Editing a minibinder against a Brevundimonas HPF/RaiA family protein

The starting design is an 80-residue minibinder that lays its second strand along a strand of the target, an HPF/RaiA family ribosome-associated protein from Brevundimonas sp., and rests its third helix across the target's sheet. All structures and changes in binding described here are predictions, not measurements.

Target: MEILINTSNAVDGTGGFADAMKATARSRLSRFADRLTRVELHFSDHSAQREVGNDKRCAVEARLAGGDPITVTDEAETLDGAASGALSKMTTALERHIGKSTNRKGH

Starting design: SEEDLYLTEEDIREFRRLAREAAREAARRGEELFEFEFRGFRFVADTEGFLRNPEMQRFMLNILLRQYRRRARERAAAAQ

Modelled complex:
């Protein structure tokens, strides 16, 4: 599973932030690692001059092996929060998508 | 095919229509997440966040545009 971090104009995506987000994504998606070829996180900052509101965004694009990508988006007050929310929603989407195409047998 | 490589204005209108319809249907069902598929690309988002926030709608369109550009690059690379 290859993990890529992309940032927009208002987000500094270099150094420790990118490394931390790769580690977080790898940890959160680890149980899907054999089903995913690429995971890409896209960050942007839409801070209008407001202090209130969820102005940080993250999109997680996950490409299934031999399949089409699934993209999840979320927003929060922090970049970490947006990533956490988007990754959480991605695990839900992957469980539903993969669960429909797999067999469940005993324990 | 040619429609897999670029988006027309009609395609963008259809994308927005499908996204809004899926989000409205999810809202009617009380579902936290909605999803839809457009030309092999699947999208999932927070239902109320999408409906309330035109910036989220624009963000999702920008992601589709990146996916089309990637598809075109992948096809060019496979042809070599």
């Amino acid at each position: 599973m290859e993990i890529l971090i992309n940032t927009s104009n208002a987000v500094d995506g270099t150094g420790g932030f990118a490394d931390a987000m790769k580690a977080t994504a790898r940890s959160r998606l680890s149980r899907f690692a054999d089903r995913l070829t690429r995971v890409e996180l896209h960050f942007s900052d839409h801070s209008a001059q407001r202090e209130v509101g969820n102005d940080k965004r993250c999109a997680v694009e996950a490409r299934l092996a031999g399949g089409d990508p699934i993209t999840v988006t979320d927003e929060a007050e922090t970049l970490d929060g947006a990533a956490s929310g988007a990754l959480s929603k991605m695990t839900t989407a992957l469980e539903r998508h993969i669960g429909k195409s797999t067999n469940r047998k005993g324990h | 095919s040619e429609e897999d490589l670029y988006l027309t204005e009609e395609d963008i209108r259809e994308f927005r229509r499908l996204a809004r319809e899926a989000a409205r249907e999810a809202a009617r069902r009380g579902e936290e997440l909605f999803e839809f598929e457009f030309r092999g690309f699947r999208f999932v988002a927070d239902t109320e966040g999408f409906l309330r926030n035109p910036e989220m709608q624009r963000f999702m369109l920008n992601i589709l545009l990146r996916q089309y550009r990637r598809r075109a690059r992948e096809r060019a690379a496979a042809a070599q």

Binder R42 and V44 pair through their backbones with the target's P69 to T73 stretch. On the helix, binder M56, F59 and I63 cover the sheet, while Q67, R70 and E74 face a charged patch of target R38, E40, E61 and R63. Each variant edits the binder and is compared with the parent, the best design so far.

R70K changes a helix arginine that forms salt bridges with target E40 and E61 while sitting near target R38. The variant ranks lower. No reliable pose emerges, so the contacts cannot say why, but keeping the positive charge is evidently not enough.

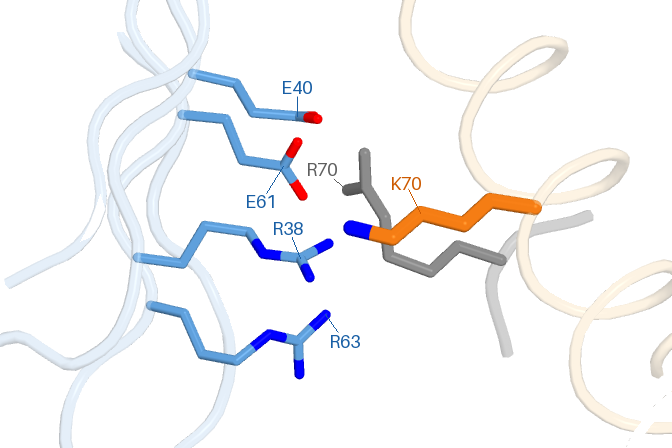
R70K near target R38, E40, E61 and R63, with the old side chain gray, the new one orange and target residues blue. In every panel, a dashed line is a polar contact in that particular model; some don't hold up in repeat predictions, and the text doesn't count them.

F41Y adds a hydroxyl to a second-strand ring that packs against target P69. Predicted binding is far weaker. The placement of the binder becomes uncertain, so it is only a guess that the site cannot accommodate the polar group.

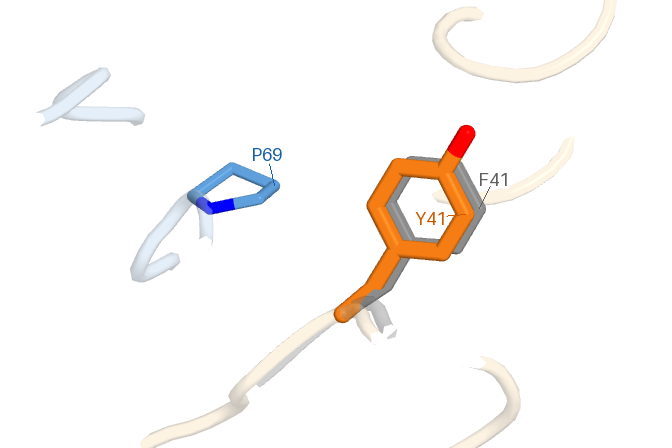
F41Y beside target P69.

E55A trims a glutamate early in the third helix, whose backbone hydrogen-bonds to target R57. It outperforms the parent in silico by a wide margin and is carried forward. The alanine only grazes target E51 and R57, so the gain probably comes from removing something unfavorable, perhaps a negative charge near E51.

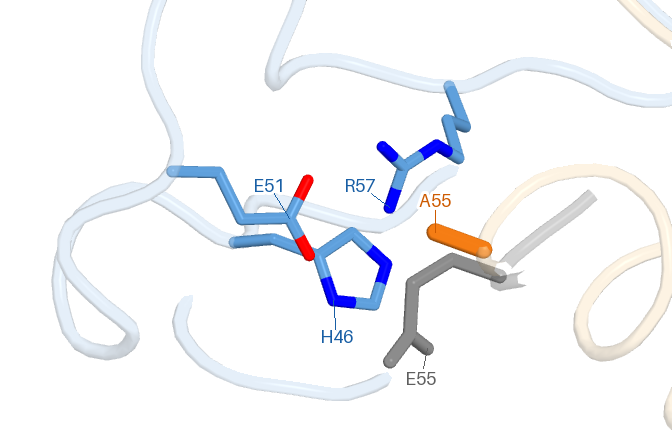
E55A with target H46, E51 and R57.

Q67E puts a charge on a helix glutamine that hydrogen-bonds to target E61 and T71. This is expected to be a much weaker binder. The glutamate gains a salt bridge with target R63 but loses the hydrogen bonds and lies against E61, and binder R70 now sits near R63 too. Trading an amide donor for like-charge repulsion is the likely cost.

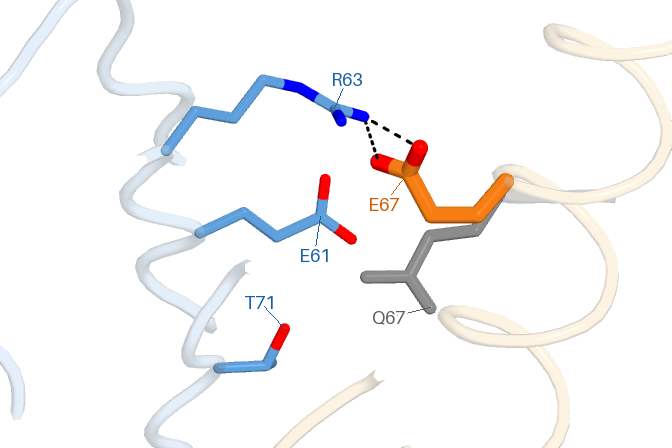
Q67E with target E61, R63 and T71.

N53D alters the loop asparagine that hydrogen-bonds to target E75. The variant ranks far lower. Aspartate forms a salt bridge with target R57, but it cannot donate the old hydrogen bond and presumably repels E75.

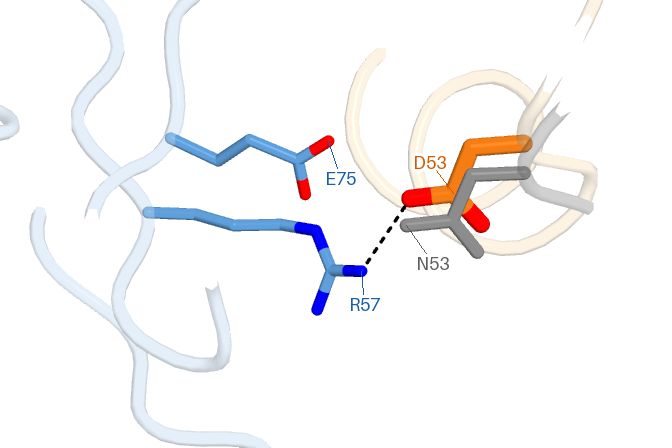
N53D with target R57 and E75.

E74Q neutralizes a glutamate late in the helix, which in this parent only brushes target R38. The ranking is essentially unchanged and the parent stays. Glutamine finds no lasting partner, suggesting that the position contributes little.

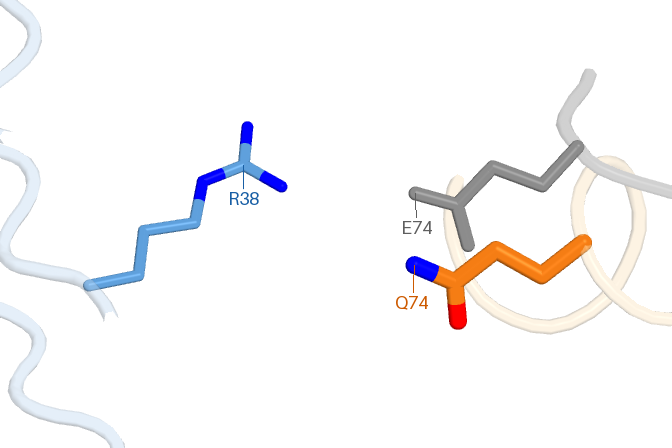
E74Q near target R38.

R70E reverses the charge of the arginine that bridges target E40 and E61 beside R38. The variant is predicted to bind more tightly and becomes the parent. Glutamate pairs with target R38 and R63 instead, although E40 and E61 remain close. Either charge meets both attraction and repulsion here, and pairing with the arginines seems the better bargain.

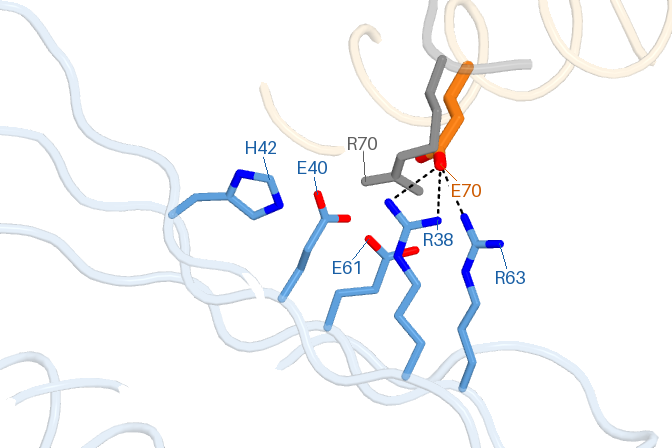
R70E among target R38, E40, H42, E61 and R63.

Q67N shortens the glutamine that hydrogen-bonds to target E61 and T71. It underperforms badly in silico. Asparagine hardly reaches E61 and makes neither bond, so the amide apparently needs glutamine's length.

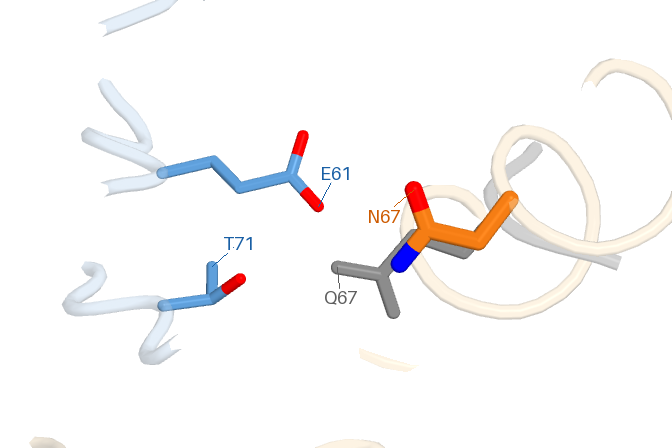
Q67N with target E61 and T71.

V44L enlarges a strand residue that packs against target V72 and makes backbone hydrogen bonds with target T71 and T73. Binding is predicted to be much weaker. Leucine reaches target A93, but the backbone bond to T73 disappears, as does the salt bridge from binder E70 to target R63. The extra bulk may pry the paired strands apart.

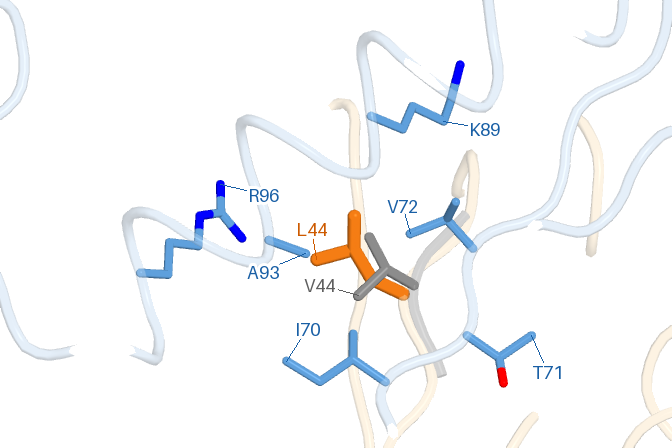
V44L with target I70, T71, V72, K89, A93 and R96.

N53D returns on the parent that now carries E70, where the asparagine still hydrogen-bonds to target E75. Again it ranks far lower. The aspartate pairs with target R57 and sits near E75 as before, and added packing of binder F59 on target S44 does not rescue it. The problem appears to be local to E75.

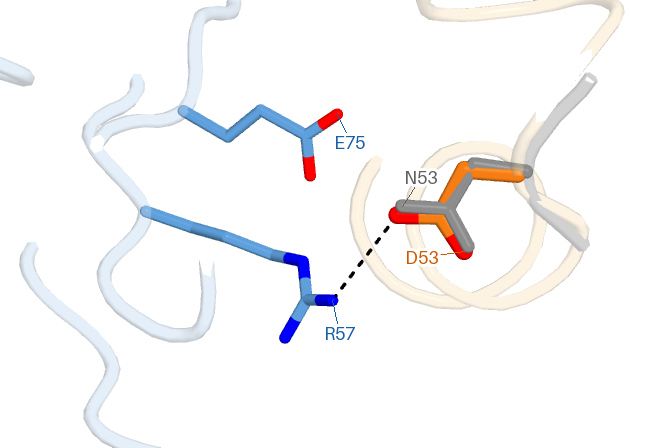
N53D on the updated parent, with target R57 and E75.

R42I replaces a strand arginine that packs against target I70 and pairs its backbone with target P69 and T71. The result is expected to be a stronger binder, and the edit is kept. Isoleucine preserves the pairing and packs against target D68, I70 and H97, while binder E35 gains packing and a hydrogen bond with H97. A branched hydrophobic residue suits a strand, and it may also leave room for E35 to approach.

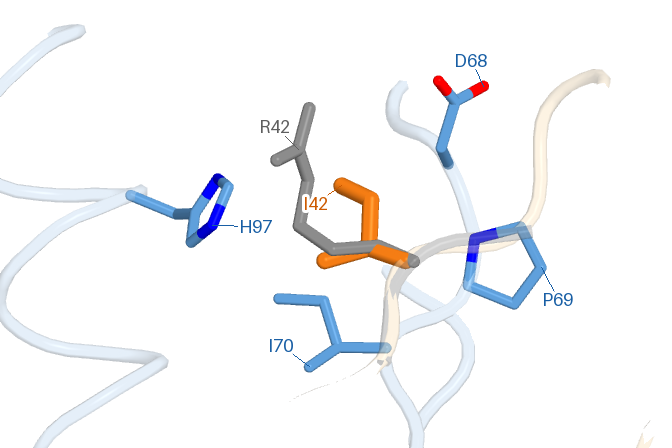
R42I with target D68, P69, I70 and H97.

Q67E is tried with E70 and I42 in place, again replacing the hydrogen bonds to target E61 and T71. It is predicted to bind more weakly, though the drop is smaller than before. The salt bridge to target R63 reappears, and again seems not to repay the lost bonds and the repulsion from E61.

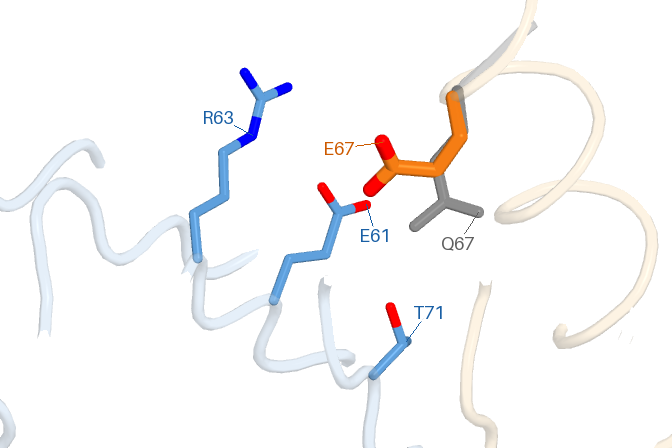
Q67E on the updated parent, with target E61, R63 and T71.

M56Y puts an aromatic ring in place of a helix methionine lying across target R57, T73, D74 and E75. The variant ranks far below the parent. Tyrosine hydrogen-bonds to T73 and packs against T73 and E75, but gives up R57 and D74. A rigid ring probably fits poorly where the flexible chain lay.

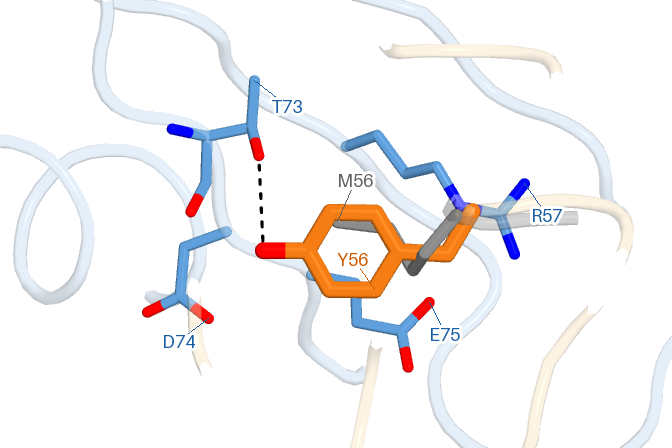
M56Y with target R57, T73, D74 and E75.

M56S swaps that methionine, with its spread from target R57 to E75, for a small polar residue. Predicted binding stays about level, and methionine is retained. Serine loses the packing but hydrogen-bonds to target E75, which may compensate.

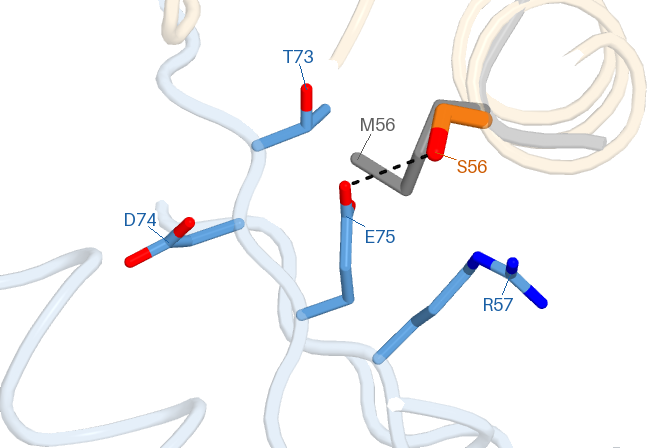
M56S with target R57, T73, D74 and E75.

M56T offers a branched hydroxyl side chain in place of the same packing contacts. This one underperforms in silico. Threonine also hydrogen-bonds to target E75, but binder N53 loses its own bond to that residue. That loss, or threonine's poorer fit in a helix, could explain the difference from serine.

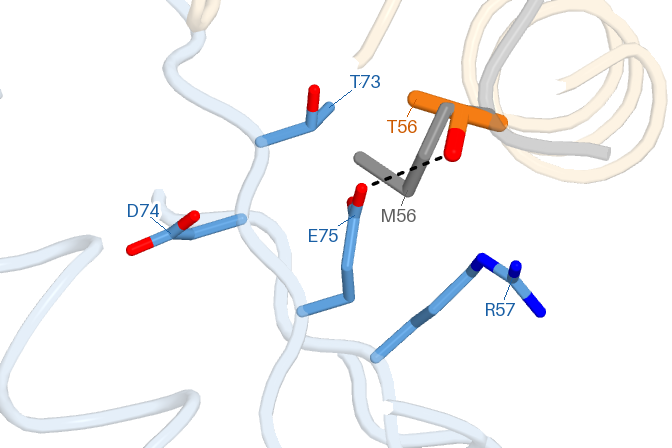
M56T with target R57, T73, D74 and E75.

A55G removes the methyl group that lightly touches target E51 and R57. It ranks about even, so alanine stays. Glycine restores the backbone hydrogen bond to R57 without a clear benefit, supporting the idea that what mattered here was removing the glutamate.

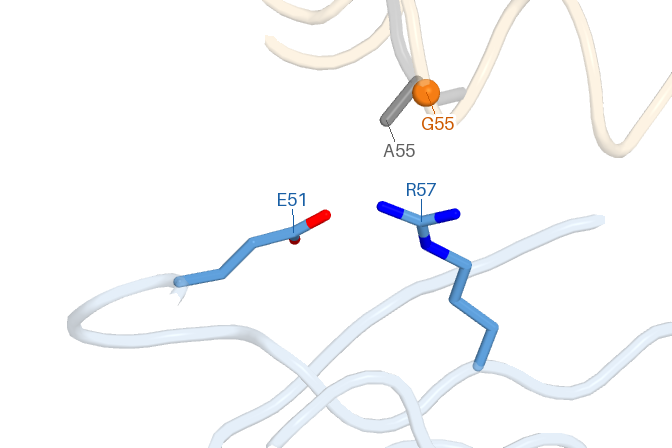
A55G with target E51 and R57.

E74L makes a hydrophobic residue of the glutamate, which in this parent forms a salt bridge with target R63. There is no appreciable change in silico, and the edit is not kept. Leucine makes no stable contact with the target, so that bridge looks dispensable.

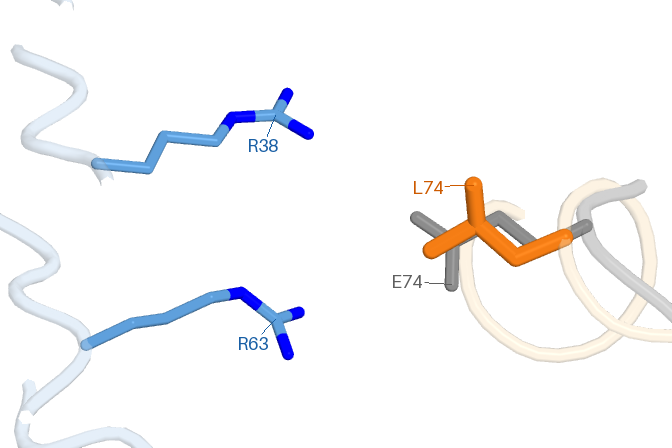
E74L near target R38 and R63.

L65R adds a charge at a helix position with no persistent target contact. It ranks about the same and leaves the parent in place. Arginine does not engage the target either, which probably explains the indifference.

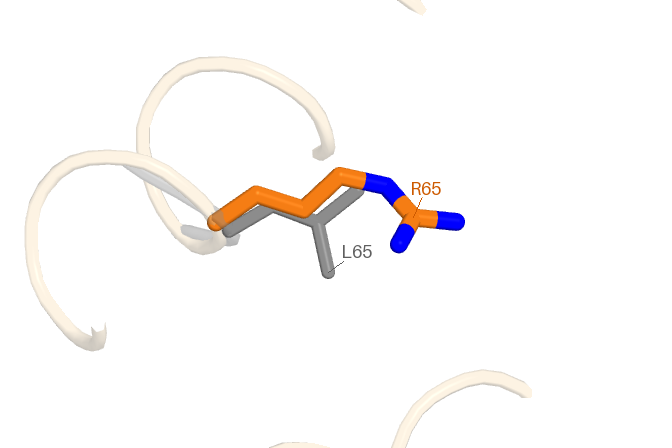
L65R, with no target residue close enough to be drawn.

The best design is E55A+R70E+R42I. It has a confidently modelled interface and is predicted to bind much more tightly than the starting design.

Final design: SEEDLYLTEEDIREFRRLAREAAREAARRGEELFEFEFRGFIFVADTEGFLRNPAMQRFMLNILLRQYRERARERAAAAQ

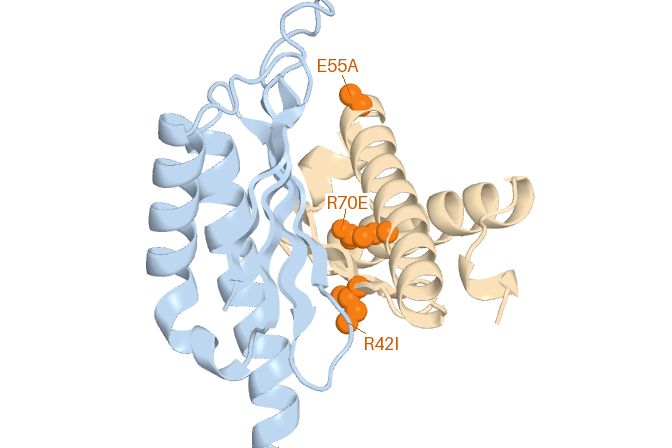
The final complex, with the target pale blue, the binder pale orange and the side chains that differ from the start as orange spheres.

Against this target, the predictions favor a binder strand that stays closely paired with target P69 to T73. That means phenylalanine over tyrosine at binder 41, isoleucine over arginine at 42 beside target I70 and H97, and compact valine over leucine at 44. Binder F59 and I63 provide hydrophobic cover around target A59, although neither was varied.

On the helix and its preceding loop, the predictions favor neutral amides facing the target's acids: asparagine at binder 53 for target E75, and glutamine at 67, long enough to reach target E61 and T71. Glutamate is preferred at 70, where it meets target R38 and R63. Position 55 does best small and uncharged, and 56 accepts methionine or serine, while 65 and 74 tolerate the edits tried. The things to avoid are acids at 53, 55 and 67, tyrosine or threonine at 56, and new contacts that come at the expense of the strand pairing or the amide hydrogen bonds.